Interviewer: The target is a C39 family peptidase from Lactobacillus delbrueckii: MRLNAAPIGQRPLVTGSEIVAARMMINYAGKKVNKCQAAAATPRSSNPNLGFIGNPYSWSGTWIAPSGMARLVQKYLGRYKIMTGASLSALKKQVFSGHPVVTWVSWVDNFPNHALLLTGYNKSRIYYNDPWTGKKSSMTSSTFWNHYAHLTWLGGNHRALSY

The starting minibinder is: SKTLKYMNEIFELLQKNGIDPSKVVRITEEDGKIVVIYFKDGEIKVYSNEEFRKELKEILKKLKKAQ

Backbone model:
């Protein structure tokens, strides 16, 4: 099962994978927003639970947590669903309901912290849009799980956001 | 799992070389001869040490292959 969310590359937002993954999800839900608008509407803060740390157009940018990213989703969709702590089964159920899921992952595309938009699954694989490559891709469910569930370098893991 | 093993190996290799893994934004390899590491404070460091570069490249390659 696969949701047809259009992929888009994150450049010029070199550190803005969460913002662009959220943008792809918002567009899938039927609201128009481009990368520039999404970046401008995303709060900035030294606290990632409140906004994006640094400048997403620059390598000095770092990341934003689900609660911070949820503010953009709220602005465009009028709702959001923080799914931090979600099991693989819960992520699949959310996708099955017709809602892609922004997921935080470690060491994908040489980023210790990166974001992917979960769009589908089958018996053995997870399908996603990768903001870094601008393309649809997949990995095995167990490989995805390890990138999603087993990184605590940013003070937590199992980070996910949907609507 | 092989993915988790390789992620731990990156952590250990960075620490062994005096690099705090929690401060890294991204790692790139340039021309097969240097590694460039981007840090959260905006600092960019270039590493040309052959042993470190070779070890890091091998782990990243294994990690990507496991995907």

How does it sit?

Designer: Its two helices cover the target's W107 and H147. Its first strand pairs with the target's N110 backbone through I27 and sets R26 among the target's W59, F111 and W132. Every structure and binding outcome here is computed, not measured.

Interviewer: Is it correct that the F11M, R26K mutant is predicted to outperform the start?

Designer: Correct, and both mutations carry forward. M11 still touches target W153, while K26 keeps arginine's aromatic neighbours and its hydrogen bond to target D109's backbone. Binder L60 leaves target W107. These contacts don't explain the gain.

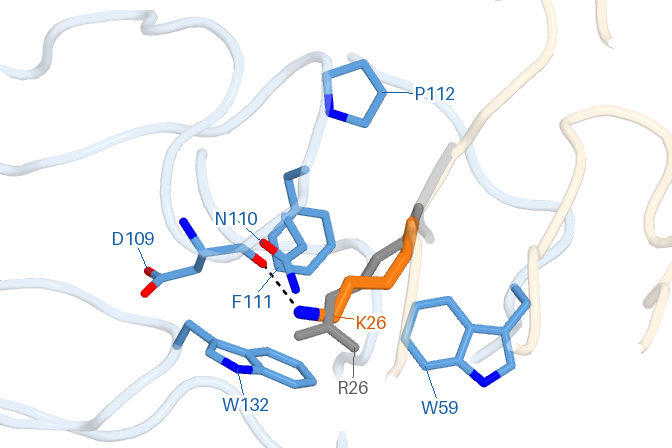
R26K near target W59, D109, F111 and W132, with the old side chain gray, the new orange and target residues blue. The close-ups each come from a single predicted structure, whose polar contacts are dashed; the text counts only contacts that most of the models share.

Interviewer: What are L4M, L14F and K40I likely to do to binding?

Designer: Likely diminish it greatly. M4 adds target N146 to its H150 contact, and F14 stays on target W107, but I40 only grazes target T62, where lysine rested. Branched isoleucine may lack the reach, though no mutation is tested alone.

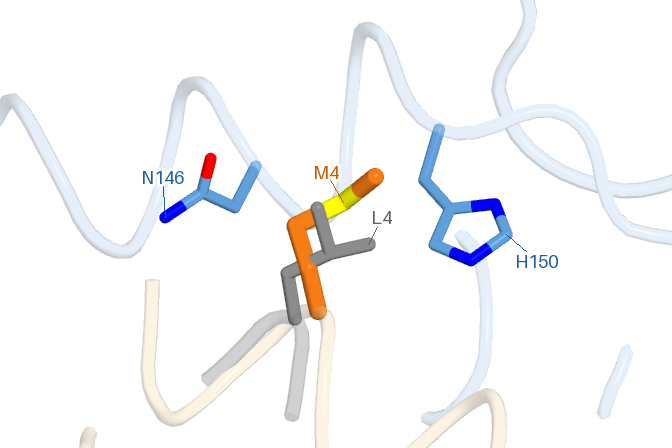
L4M beside target N146 and H150.

Interviewer: Do T3S, M7H and F39M weaken predicted binding?

Designer: Yes, sharply. H7 gains a hydrogen bond to target S106, and position 39 stays peripheral. But S3, lacking threonine's methyl, loses target H147, as does binder L63, and Q67's bond to it disappears. Uncovering that histidine may be costly.

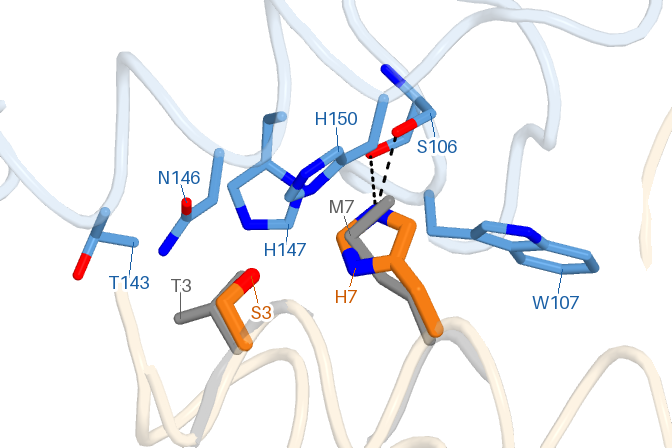
M7H and T3S near target S106, W107, N146 and H147.

Interviewer: Do K26E and L63V compromise predicted recognition?

Designer: Yes, severely, and no reliable pose emerges. Glutamate would put negative charge by the target's aromatic rings and D109, while valine shortens a side chain that covered target W107 and H147. Either could hurt.

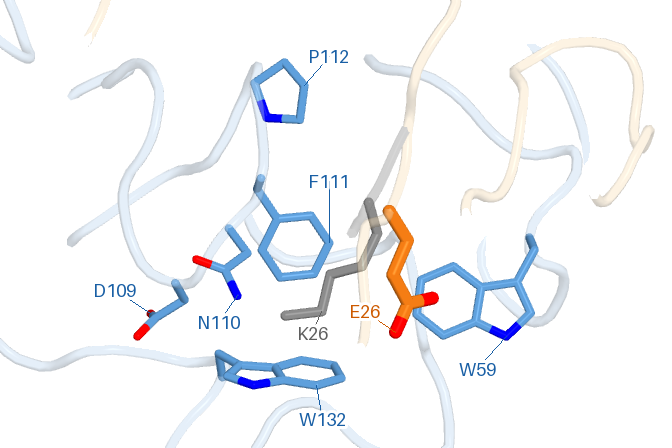
K26E laid onto the earlier design's pose, near target W59, D109, F111 and W132.

Interviewer: Is K26M with K40F predicted to beat the best design so far?

Designer: No, it underperforms. M26 keeps the aromatic contacts but cannot donate lysine's hydrogen bond to target D109. F40 touches target T62 and now L154, so extra hydrophobic contact doesn't ensure a gain.

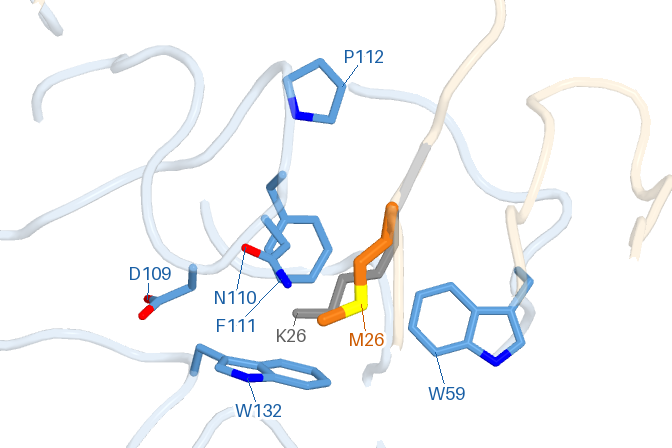
K26M among target W59, D109, F111 and W132.

Interviewer: What should we expect from P21I, S22F and Y38L?

Designer: Weaker predicted binding. I21 loses proline's faint contact with target W153, which F22 touches as serine did. L38 scarcely reaches target W59, where tyrosine's broad ring probably fits better.

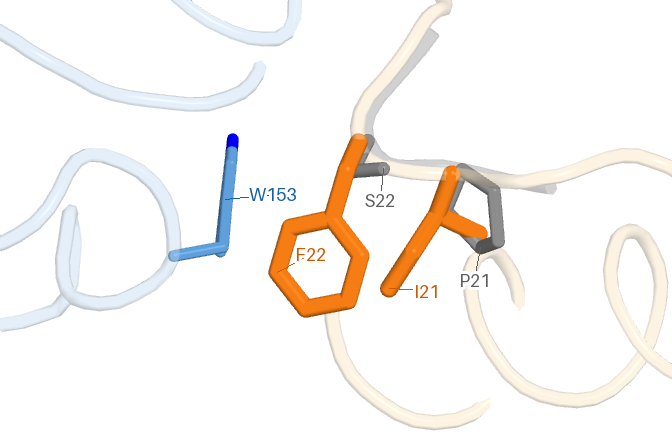
P21I and S22F beside target W153.

Interviewer: Would T3H, M11R and L63Y weaken binding?

Designer: Yes, greatly, in the prediction, and the binder's placement becomes uncertain. Larger rings replace two residues that met target H147, and a charge replaces methionine by target W153. Crowding or burying that charge might be responsible.

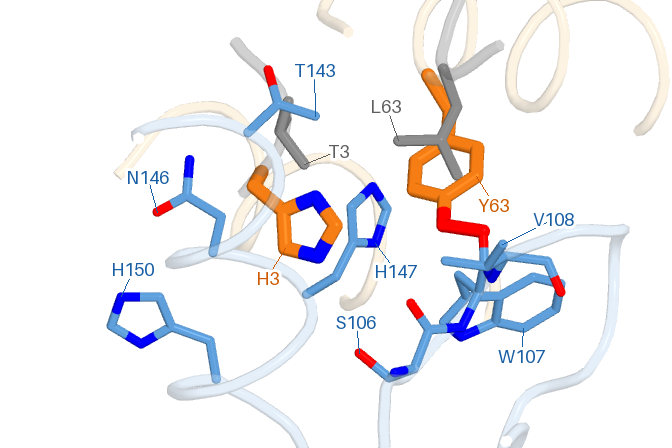
T3H and L63Y around target W107, N146 and H147.

Interviewer: Is recognition expected to suffer with T3A, I10L and Q67M?

Designer: Yes, badly, with no trustworthy pose. Alanine trims a contact with target N146 and H147, leucine reshapes one with target W107, and methionine cannot reproduce glutamine's hydrogen bond to H147. Their separate effects are unknown.

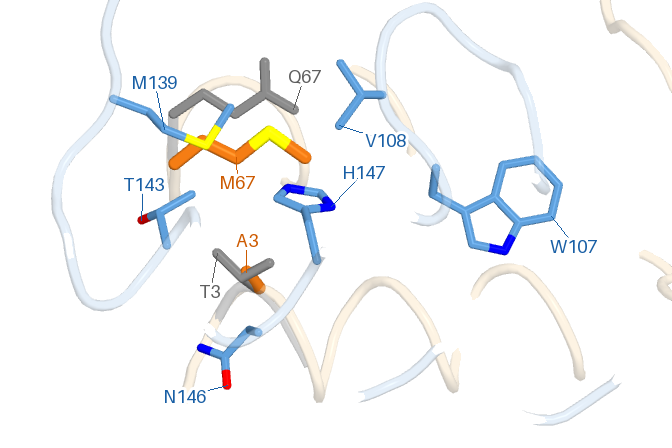
Q67M and T3A laid onto the earlier design's pose, near target M139, T143, N146 and H147.

Interviewer: Does the S1A, K26R, Q67M mutant come out ahead in predicted binding?

Designer: No, far behind. R26 matches lysine's contacts, but A1 and M67 lose hydrogen bonds to target N146 and H147, and binder L63 leaves target W107 and H147. T3 gains a bond to H147, yet the binder's ends appear less well anchored.

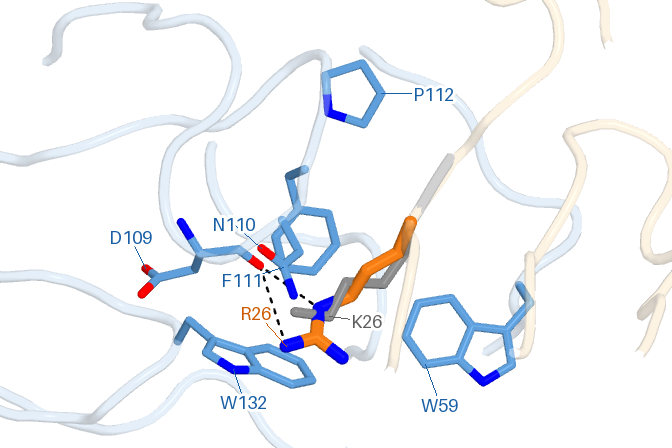
K26R among target W59, D109, F111 and W132.

Interviewer: What is the likely effect of L4R and V24S on binding?

Designer: Likely a steep decline, with no dependable pose. Leucine lay against target H150 and valine against target P112. Polar replacements may suit those ring surfaces poorly.

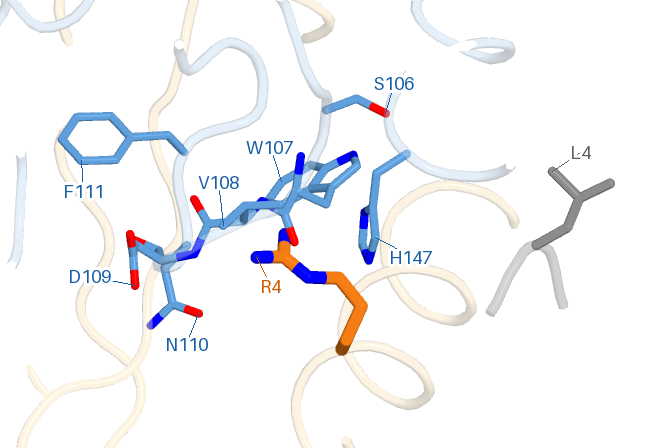
L4R laid onto the earlier design's pose, with target W107, N110 and H147.

Interviewer: Do L4V, M7L and L60V reduce predicted binding?

Designer: Yes, heavily. V4 keeps target H150 and adds N146, but L7 loses target H147 and V60 only brushes target N110. Binder L63 also leaves W107, and Q67 loses its H147 bond. Shorter side chains may loosen both helices' fit.

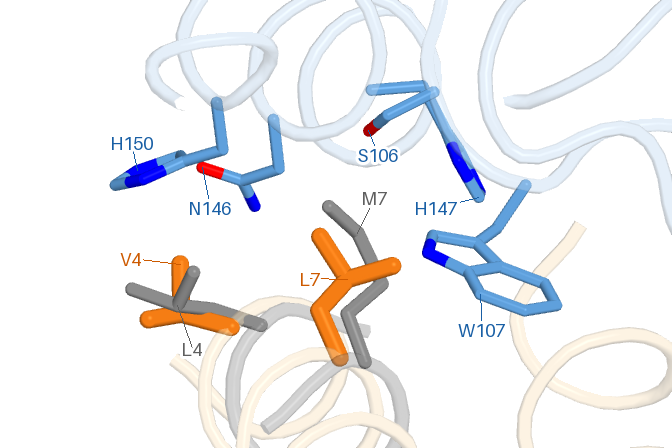
M7L and L4V near target W107, N146, H147 and H150.

Interviewer: Do L4Q, I10R and P21V impair modelled recognition?

Designer: Yes, greatly, and the pose is unresolved. Polar residues replace hydrophobic ones that met target H150 and W107, while losing proline may relax the binder loop near target W153. None can be singled out.

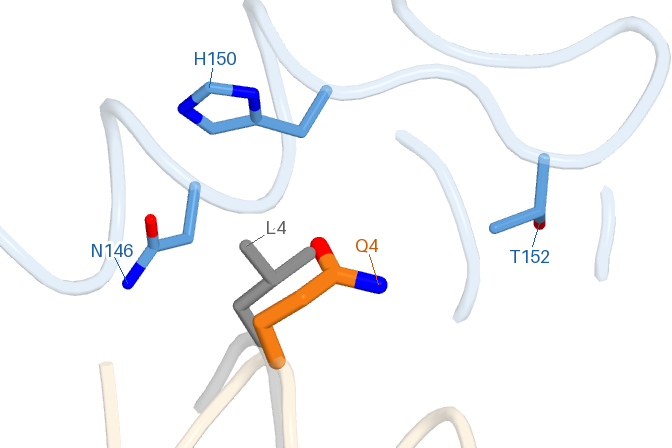
L4Q near target N146, H150 and T152.

Interviewer: Is it fair to say M7Q, V25R and K26H improve predicted binding?

Designer: No, performance is on par, and the best design so far stays. Where valine only grazed the target, R25 hydrogen-bonds to its backbone at T15, G61, T62 and N113. H26 preserves lysine's contacts. Q7 bonds to target S106 but loses H147, and binder L14 leaves W107. Gains and losses may cancel.

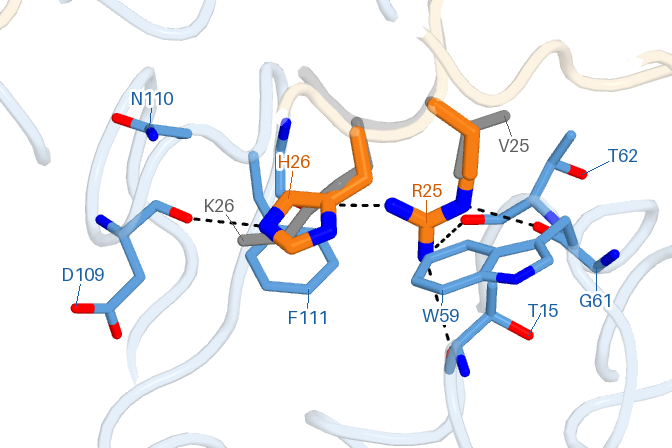
K26H and V25R near target T15, W59, G61, T62, D109 and N113.

Interviewer: What are S22G, K26H and A66L likely to do?

Designer: Likely enhance binding, and all are kept. Yet G22 leaves target W153, L66 and Q67 loosen from target T143, and H26 keeps its aromatic neighbours without the D109 bond. So that bond seems dispensable, and the contacts leave the gain unexplained.

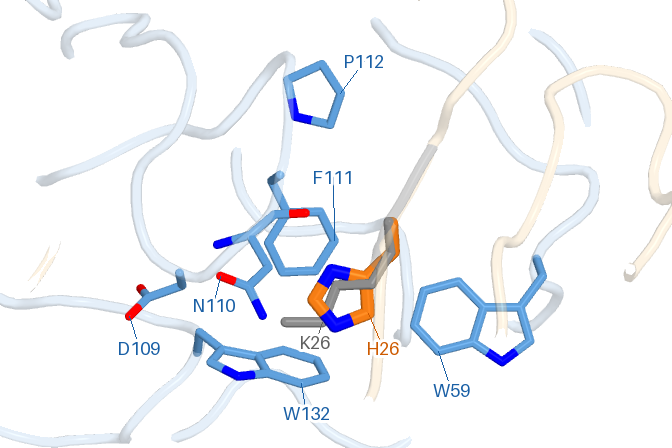
K26H among target W59, D109, F111 and W132.

Interviewer: Are I27L, Y38M and L63Y predicted to weaken binding?

Designer: Yes. L27 keeps the backbone pairing with target N110 but loses another hydrogen bond to it. M38 still meets target W59. Y63 bonds to target H147 while leaving W107, and binder Q67 loses H147 and M139. Tyrosine may be displacing a useful arrangement.

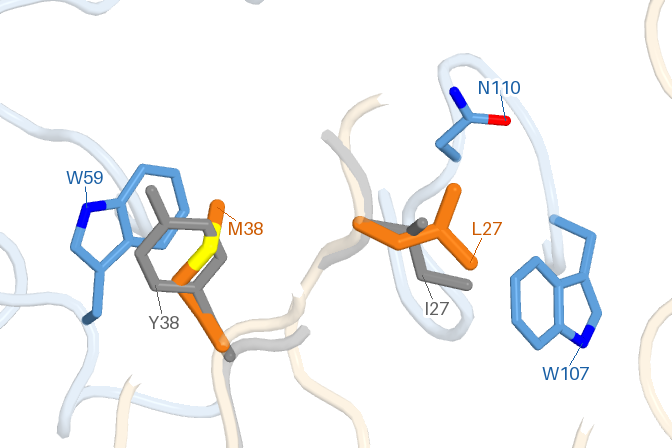
I27L and Y38M near target W59, W107 and N110.

Interviewer: Would M7L and V25F compromise recognition?

Designer: Yes, the predicted loss is large. L7 again keeps target W107 but misses H147. F25 fills space against target T15, W59, T62 and F111, but its ring cannot hydrogen-bond to the nearby backbone. Either mutation could be responsible.

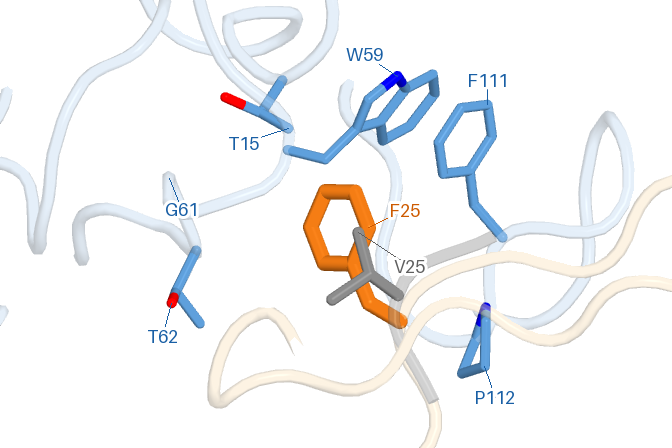
V25F among target T15, W59, T62 and F111.

Interviewer: Is the V25Q, H26K, R53V mutant expected to beat the best design so far?

Designer: Yes, it outperforms it and takes its place. Q25 rests on target T15 and W59 and hydrogen-bonds to the target backbone at W59 and G61, which valine's side chain cannot do. K26 regains the D109 bond, and binder E29 bonds to target N110. Position 53 stays off the interface. The added bonds plausibly help, though credit is shared.

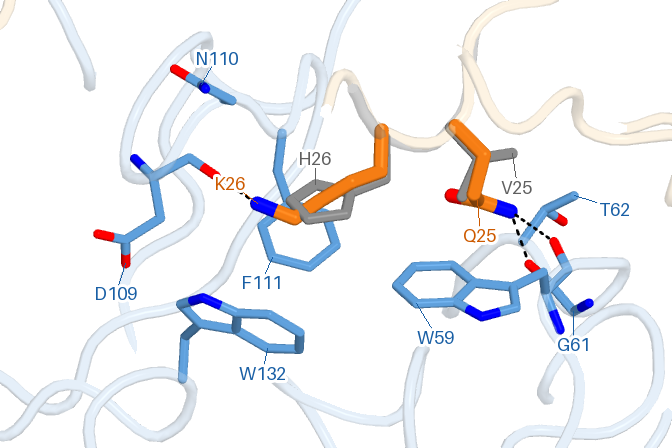
H26K and V25Q near target W59, G61, D109, F111 and W132.

Interviewer: What is the outlook for binding with M7A, L14A and F39V?

Designer: Likely much diminished. A7 keeps target W107 but loses H147 and L151, A14 loses W107, and position 39 remains marginal. Binder S1 and L4 also leave target N146 and H150. Despite new contacts around target W59, the first helix seems to lose its seating.

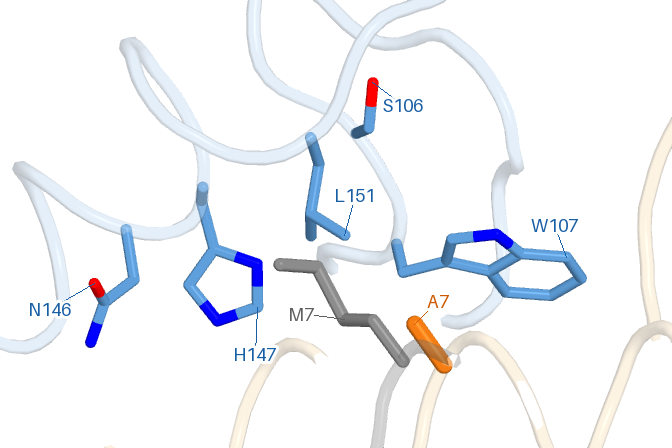
M7A near target W107, H147 and L151.

Interviewer: Which design is best overall?

Designer: The one carrying F11M, S22G, V25Q, R26K, R53V and A66L. It has a confidently modelled interface and is predicted to bind far better than the start: SKTLKYMNEIMELLQKNGIDPGKVQKITEEDGKIVVIYFKDGEIKVYSNEEFVKELKEILKKLKKLQ

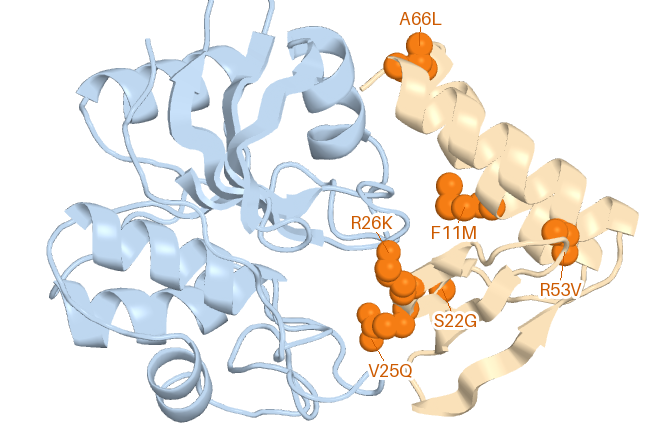
The final complex, with the target pale blue, the binder pale orange and side chains that differ from the start as orange spheres.

Interviewer: What does this target want from a binder?

Designer: The predictions favor hydrophobic cover for target W107 from binder M7, I10, M11, L14 and I27, with L4 on target H150. Around target N146 and H147, they favor small polar S1 and T3, leucine at 63 and a hydrogen-bonding Q67.

Along the binder's strand, they favor I27 pairing with target N110, a polar side chain such as glutamine at 25 reaching the target backbone, and lysine or histidine at 26 among the target's aromatic rings. Binder Y38 adds cover for target W59.

Mutations always came in groups, so individual rules are inferences. Still, the predictions argue against shrinking or charging the first helix's hydrophobic face, removing hydrogen bonds at the binder's ends, and placing phenylalanine at 25, glutamate at 26 or tyrosine at 63.